# Mutations in a minibinder against bacterial aspartate dehydrogenase

Target, a sequence from bacterial aspartate dehydrogenase: MSKFRIPKTNSVPYDSDKQIAVIKCSICTGEQVAGFKSKEDGHFTEVMLIRDAKDLEMFKKMYKVTEVKKEY

Starting minibinder: GPNLRRAIRIVRSILRQPLAEAKRRFRRSLSDIMMGAMADPSNVALLRRLETAAERLLRKLGPGDSMAQRFVDPIRYMIEENQ

Predicted complex (target, then binder):
Amino acid sequence: MSKFRIPKTNSVPYDSDKQIAVIKCSICTGEQVAGFKSKEDGHFTEVMLIRDAKDLEMFKKMYKVTEVKKEY
Amino acid sequence: GPNLRRAIRIVRSILRQPLAEAKRRFRRSLSDIMMGAMADPSNVALLRRLETAAERLLRKLGPGDSMAQRFVDPIRYMIEENQ
């Protein structure tokens, strides 16, 4: 058996090979949450509430994201 | 700078709350905390203080809280880039 890895974050905030950056937009509430969706199974990991354009810019800078796709 | 010190105070204030309130406050404050960190991204000493508070918050909120888990990574990354 391989040694268990201690849960620690990567040196990069996300794995662009396996995840895509998306903003989930609620039609009901208008709430927008930026996060990462697994390319394999579609699981969405919430990262940050996006209240305005400044939050989006900050998300992109903090997590080294160049493009973000909106989903509804 | 003063915005980064404020970000540290916000995290420490959240740590003092009961778990349910801490989760609610963190969710609403996360972007403001990160804006504070980005206002002074080369201040490694203050960023390490923020990192320490963030790690305590992750322990409090639990490793399954995705926003808390992802909150620590960019702080560590900024510290590494500016060493």

Every structure and every verdict on binding here comes from computation, not measurement.

1. Predicted affinity for p.Met67His is compromised relative to the starting design, our baseline. Met67, on binder helix 4, lies against the target's Glu46, Val47 and Met48. A flexible, greasy side chain plausibly suits that strand better than a polar ring, but the mutant cannot be placed reliably, so its contacts are unknown.

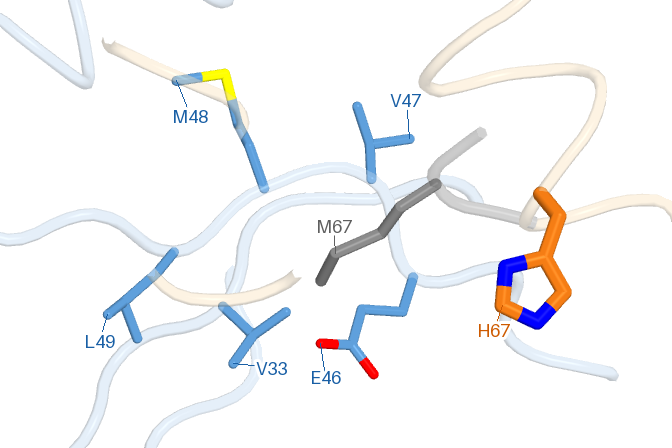
The p.Met67His site, with the old side chain gray, the new one orange, and target residues including Glu46, Val47 and Met48 blue. Here and below, any dashes link polar atoms that lie close in one sampled model; the text goes by what most predictions agree on, which may be fewer bonds.

2. The p.Asp32Ile mutant is predicted to bind far less strongly than the baseline. Asp32, on binder helix 2, forms a salt bridge with the target's Arg51. Isoleucine offers that arginine neither a charge nor a hydrogen bond, a likely cause, although there is no trustworthy model of the mutant complex.

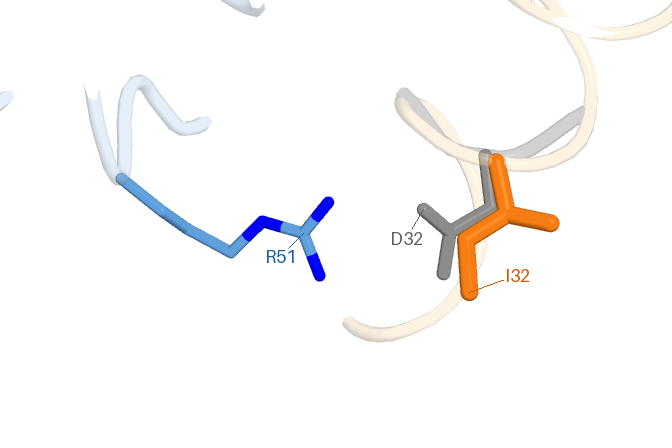
The p.Asp32Ile mutant laid onto the baseline pose, beside target Arg51.

3. When p.Ser31Lys is introduced, the predicted complex is far weaker. The binder's Ser31 tucks against target Met48 and hydrogen-bonds to Arg51 and Asp55. The mutant's placement is uncertain, but I suspect lysine is too long for this spot and brings an unwelcome positive charge near Arg51.

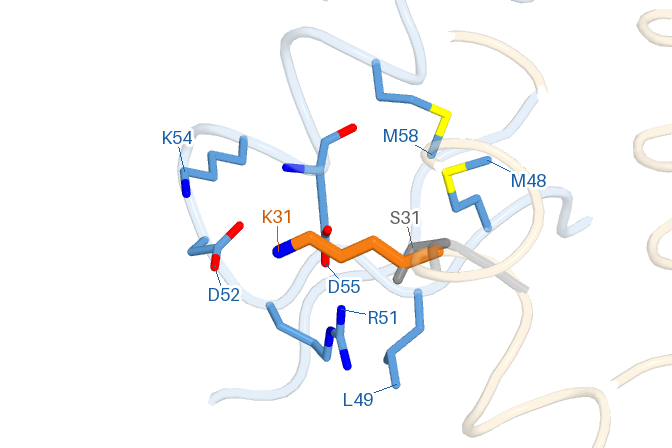
The p.Ser31Lys mutant laid onto the baseline pose, near target Met48, Arg51 and Asp55.

4. Put simply, p.Phe71Tyr is expected to make the binder stick less tightly. Phe71, on binder helix 4, has no persistent contact with the target, and the mutant gives no dependable bound structure. The contacts do not explain the cost of the added hydroxyl.

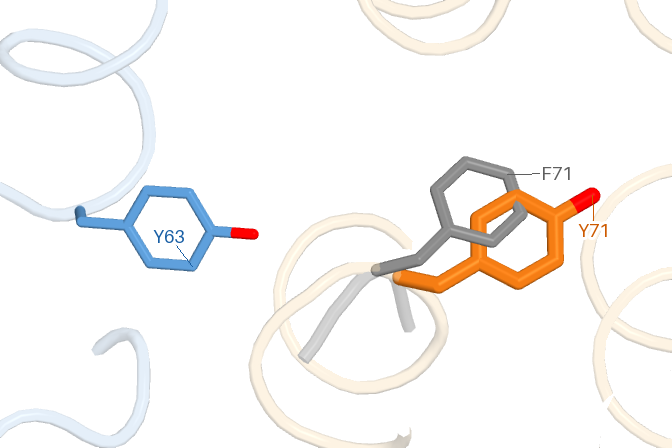
The p.Phe71Tyr site with target Tyr63.

5. Predicted affinity for p.Arg70Lys is essentially unaltered. Either residue, on binder helix 4, rests on target Val47 and hydrogen-bonds through its own backbone to Tyr63. Lysine also reaches target Thr45, while binder Met67 and Tyr77 pick up target Val33 and Val12, respectively. The extra contacts bring no clear gain, so the starting design remains the baseline.

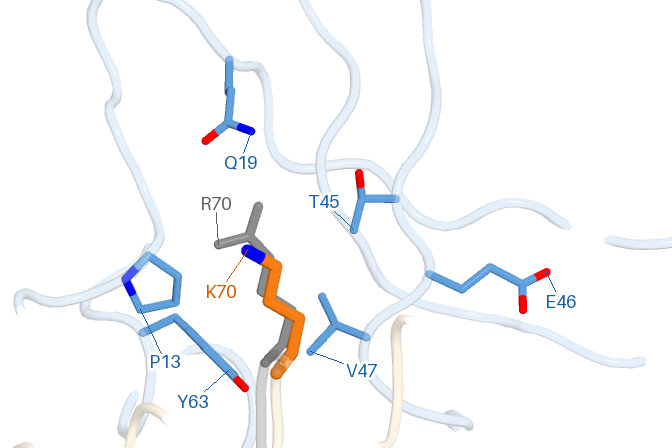
The p.Arg70Lys site with target Thr45, Val47 and Tyr63.

6. The p.Met35His mutant is predicted to bind more strongly and becomes the baseline. On binder helix 2, histidine keeps methionine's packing against target Lys54 and Met58 and adds a hydrogen bond to Asp55. Binder Arg27 also gains contact with target Leu49. A ring that both packs and hydrogen-bonds seems well suited to this partly charged target helix.

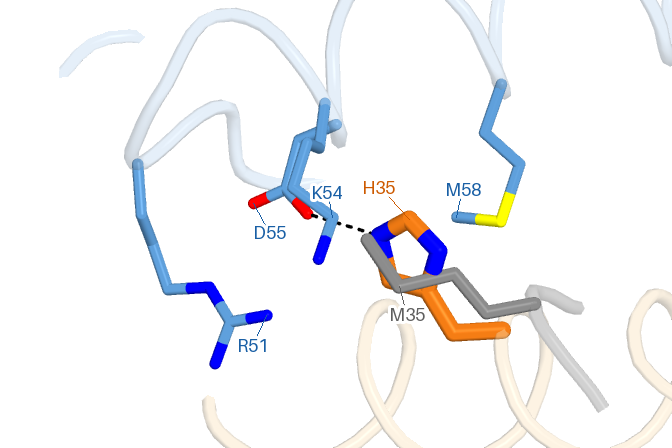
The p.Met35His site with target Lys54, Asp55 and Met58.

7. When p.Pro74Met is introduced, the modelled complex is far tighter, and the mutation joins His35 in the baseline. Like proline, Met74 meets target Met62 and Tyr63, but it also reaches Pro13, as binder Asp73 now does. The backbone hydrogen bond from binder Arg70 to target Tyr63 is lost. The longer hydrophobic reach probably outweighs this, and removing a proline may also steady helix 4.

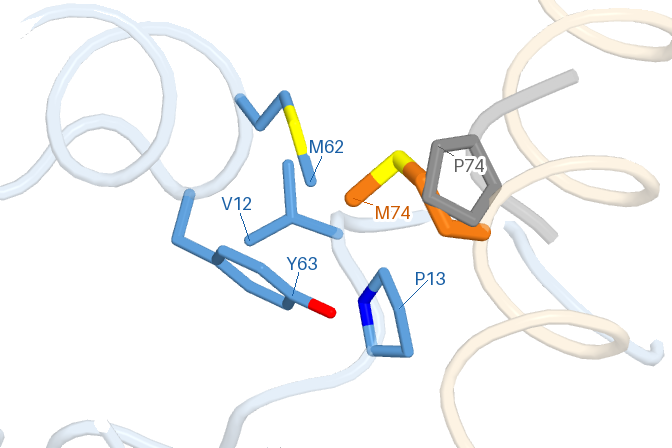
The p.Pro74Met site with target Pro13, Met62 and Tyr63.

8. With p.Glu51Arg, the binder is expected to stick much as before. Its position 51, on helix 3, makes no lasting target contact with either side chain, which probably explains why the charge can be reversed. The baseline keeps glutamate.

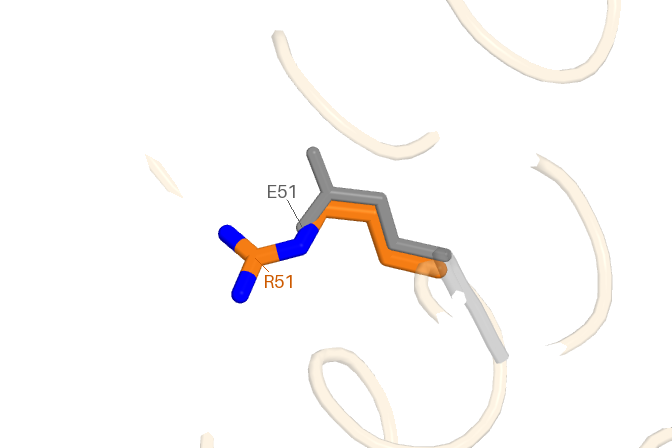
The p.Glu51Arg site, with no target residue close enough to draw.

9. Predicted affinity for p.Arg27Tyr/p.Tyr77Thr is compromised. Arg27, on binder helix 2, forms salt bridges with target Glu31 and Glu46 and leans on Leu49, whereas tyrosine only grazes Leu49. Tyr77, on binder helix 4, lies against target Ser11 and Val12 and hydrogen-bonds to Lys64; threonine scarcely reaches the first two. Other contacts shift too, with binder His35 losing its bond to target Asp55. Either mutation could be responsible, and neither is kept.

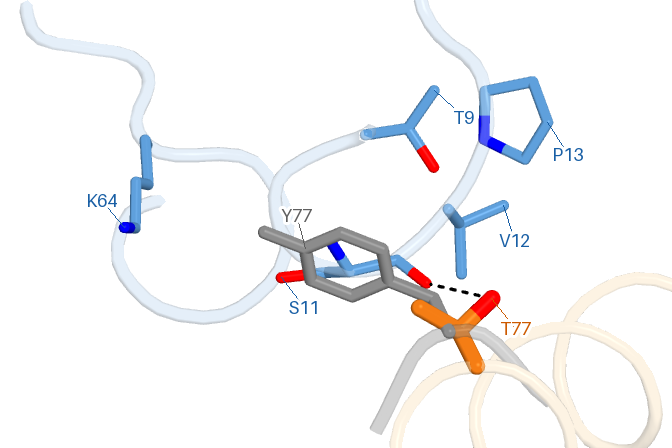
The p.Tyr77Thr site with target Ser11, Val12 and Lys64.

10. The p.Ser31Leu/p.His35Phe mutant is predicted to bind far less strongly. In this baseline, binder Ser31 hydrogen-bonds to the backbone of target Leu49; leucine instead presses against Met48, Asp55 and Met58. Binder Phe35 retains target Met58 but gives up Lys54 and the bond to Asp55. Covering an aspartate with hydrocarbon while removing its partner is plausibly costly, though the two mutations' effects cannot be separated.

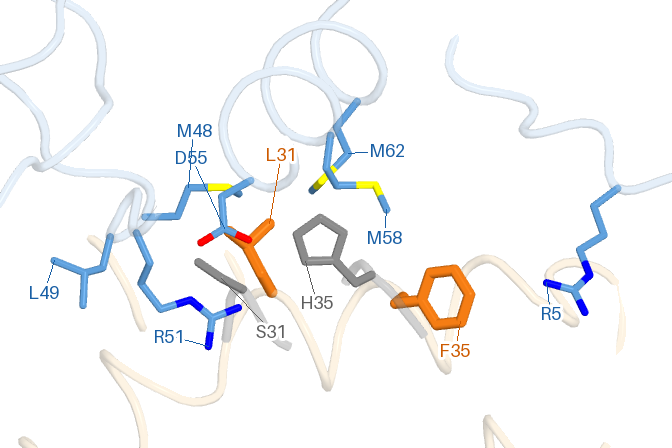
The p.Ser31Leu/p.His35Phe sites with target Met48, Leu49, Asp55 and Met58.

11. When p.Gln17Leu is introduced, the complex is predicted to be about as tight as the baseline. Neither residue at this binder loop position engages the target consistently, so the added hydrophobic surface presumably finds no partner. Glutamine stays.

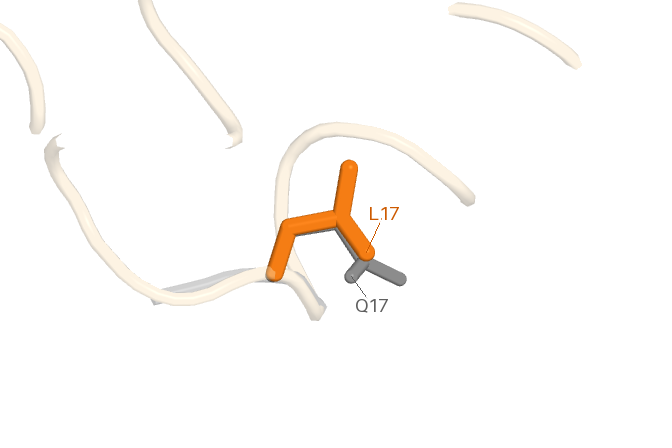
The p.Gln17Leu site, with no target residue within drawing distance.

12. Put simply, p.Arg70Asn leaves the predicted grip about the same. Binder Arg70 now hydrogen-bonds to the backbone of target Pro13 and lies across Thr45 and Val47, while the shorter asparagine merely brushes that area. Arginine's contacts may be worth little once the cost of immobilizing its long side chain is paid. The baseline stands.

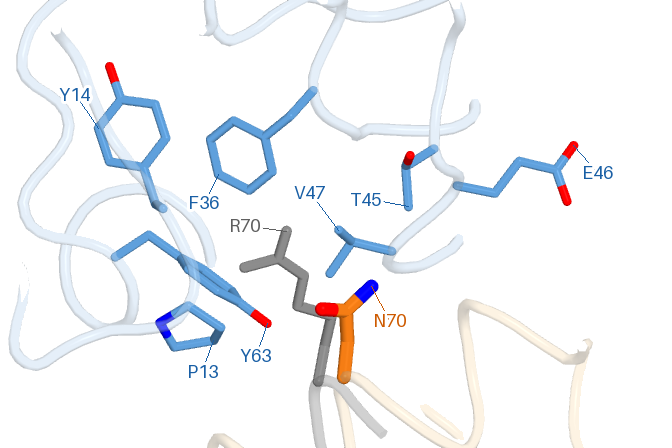
The p.Arg70Asn site with target Pro13, Thr45 and Val47.

13. Computed affinity for p.Asp32Ser is essentially unaltered, and aspartate stays. The salt bridge to target Arg51 becomes a hydrogen bond. Set beside the large loss with isoleucine, this suggests that binder position 32 needs a polar partner for the arginine but can do without a full charge.

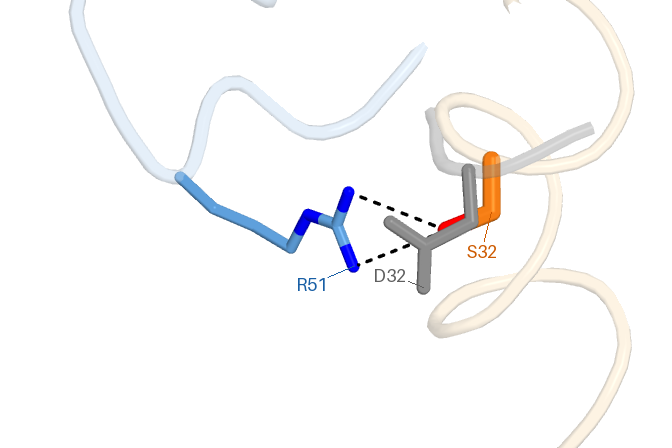
The p.Asp32Ser site with target Arg51.

14. The p.His35Met/p.Arg70Ser mutant is predicted to bind about as strongly as the baseline and is not adopted. Binder Met35 still meets target Lys54 and Met58 but lacks the bond to Asp55. Binder Ser70 keeps only target Val47 among arginine's partners. Elsewhere, binder Met67 gains target Val33, and binder Arg27 loses target Leu49. A level result could mean two neutral mutations or two that cancel.

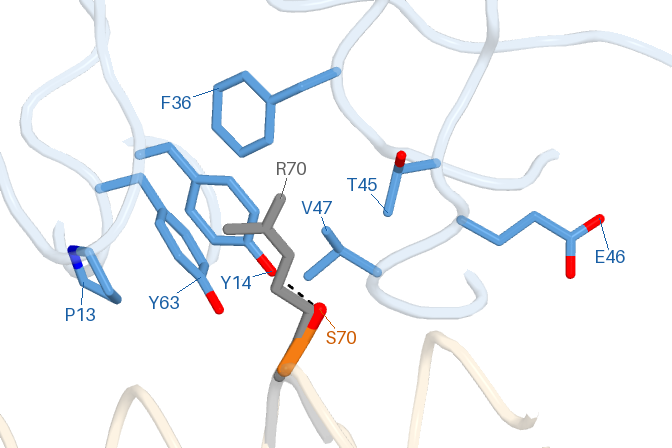
The p.Arg70Ser site with target Pro13, Thr45 and Val47.

15. When p.His35Met is introduced alone, the predicted complex is weaker, so His35 stays. Packing against target Lys54 and Met58 survives, but the bond to Asp55 goes. Among other shifts, binder Ser31 changes partners and binder Met74 loses target Pro13. This supports a role for the histidine's hydrogen bond and suggests that Ser70 offsets the loss in the previous mutant.

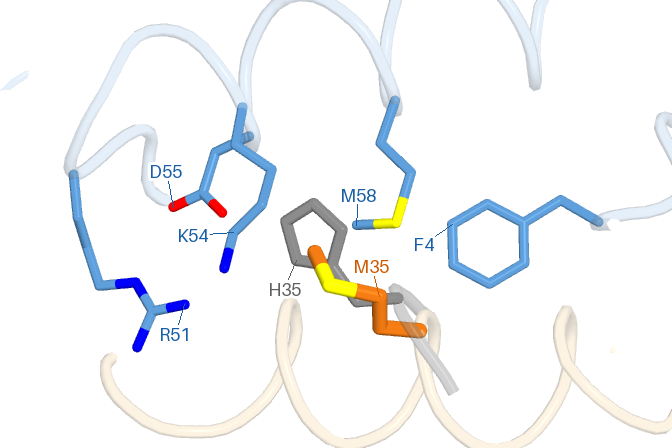
The p.His35Met site with target Lys54, Asp55 and Met58.

16. In short, p.Met34Leu is expected to leave the binder sticking as before. On binder helix 2, leucine sits against target Met58 and Met62 just as methionine does. One hydrophobic side chain apparently substitutes for another, and the baseline is unchanged.

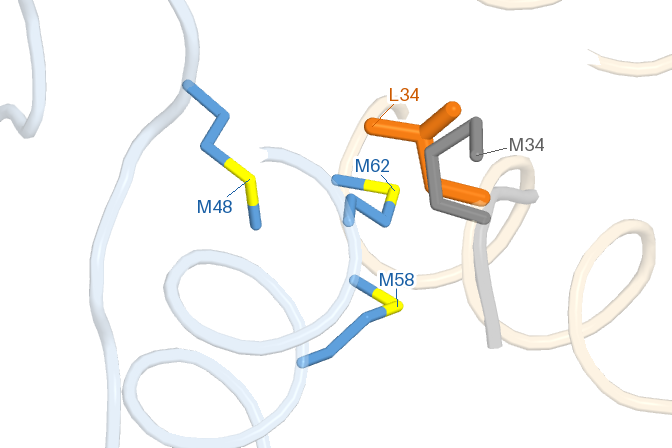
The p.Met34Leu site with target Met48, Met58 and Met62.

17. Predicted affinity for p.Met34Trp is about the same, and methionine stays. The indole contacts target Met58 and Met62, as the original side chain does, while binder Met38 loses target Lys61. The target's flexible methionines may adapt to hydrophobic partners of different sizes without rewarding bulk.

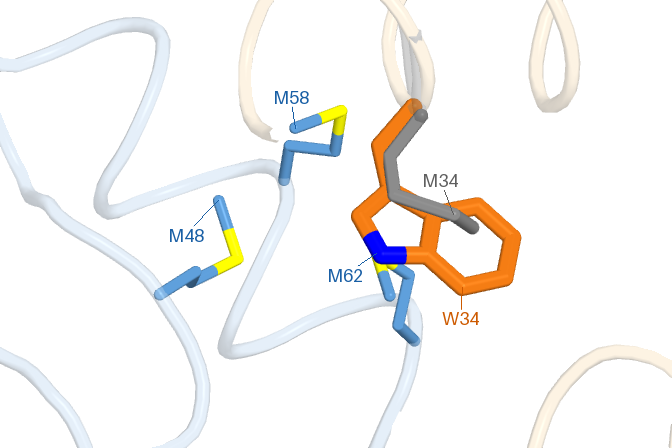
The p.Met34Trp site with target Met48, Met58 and Met62.

18. The p.Ser29Ala/p.Arg70His mutant is predicted to bind more strongly, and both mutations enter the baseline. Binder His70 gives up arginine's contacts with target Pro13 and Thr45, keeps Val47, and adds packing against Phe36 and a hydrogen bond to Tyr63. Binder position 29 has no regular target contact before or after, though alanine may stabilize helix 2. The histidine's fit among aromatic neighbours is an attractive explanation, but neither mutation is tested alone.

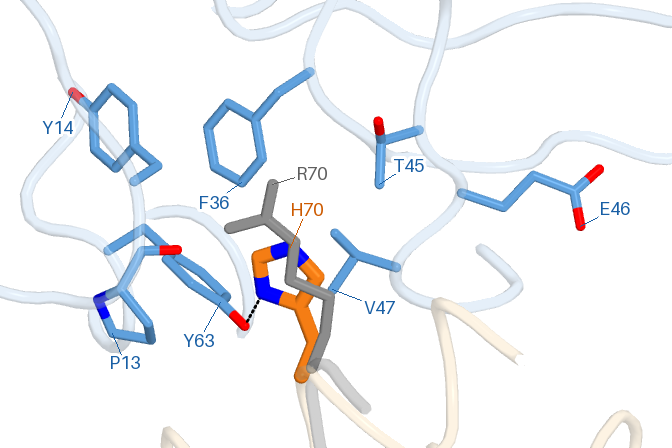
The p.Arg70His site with target Phe36, Val47 and Tyr63.

19. When p.Asp32Thr is introduced, predicted binding is scarcely different, and aspartate is retained. Like serine, threonine replaces the salt bridge to target Arg51 with a hydrogen bond. Binder Ser31 gains contacts with target Met48 and Asp55, while binder Arg27 loses target Leu49. Since threonine is branched like isoleucine, lost polarity looks a better explanation for mutant 2 than branching.

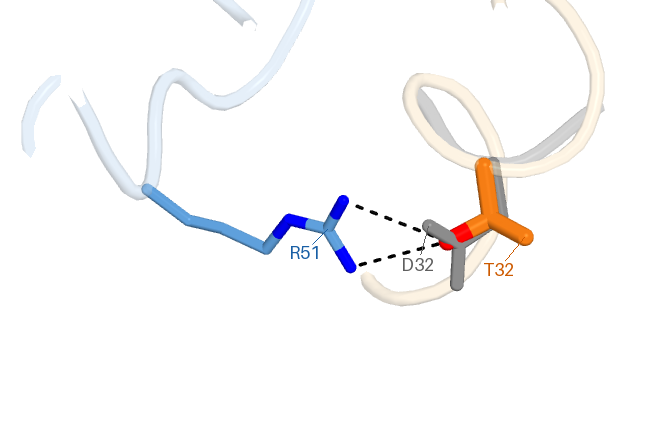
The p.Asp32Thr site with target Arg51.

The best design overall carries p.Ser29Ala/p.Met35His/p.Arg70His/p.Pro74Met and is predicted to bind far more strongly than the start, with a confidently modelled interface.

Final sequence: GPNLRRAIRIVRSILRQPLAEAKRRFRRALSDIMHGAMADPSNVALLRRLETAAERLLRKLGPGDSMAQHFVDMIRYMIEENQ

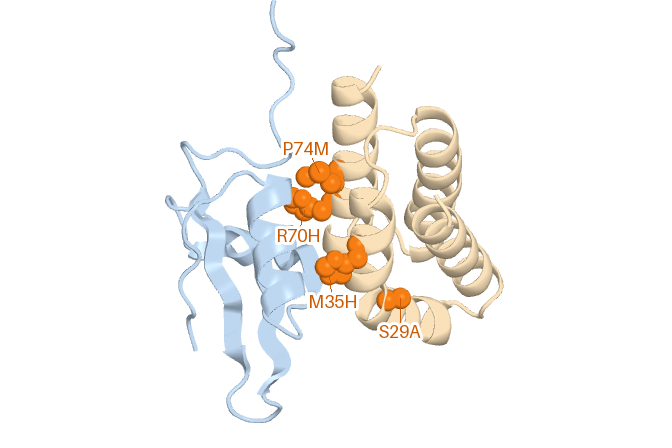
The whole final complex, with the target pale blue, the binder pale orange and the side chains that differ from the start as orange spheres.

The predictions favor a hydrophobic centre with polar partners around it, presented by binder helices 2 and 4. Binder Leu30 and Met67 cover target Met48, while binder Met34 and Met38 cover target Met58 and Met62; leucine or tryptophan serves about as well at 34. Methionine at binder position 74, spanning target Pro13, Met62 and Tyr63, gives the largest predicted gain from a single mutation.

Around that centre, the models favor a small hydrogen-bonding serine at binder position 31, aspartate, serine or threonine at 32 to meet target Arg51, and histidine at 35 to bond with target Asp55. Binder position 70 tolerates several polar side chains and does best as histidine accompanied by Ala29. Binder Arg27, paired with target Glu31 and Glu46, and binder Tyr77, along the target's Asn10 to Val12 loop, are best retained, although they are only tested together.

On the binder, the predictions argue against lysine at 31, isoleucine at 32, hydrophobic replacements at 31 and 35 together, histidine at 67, tyrosine at 71 and proline at 74.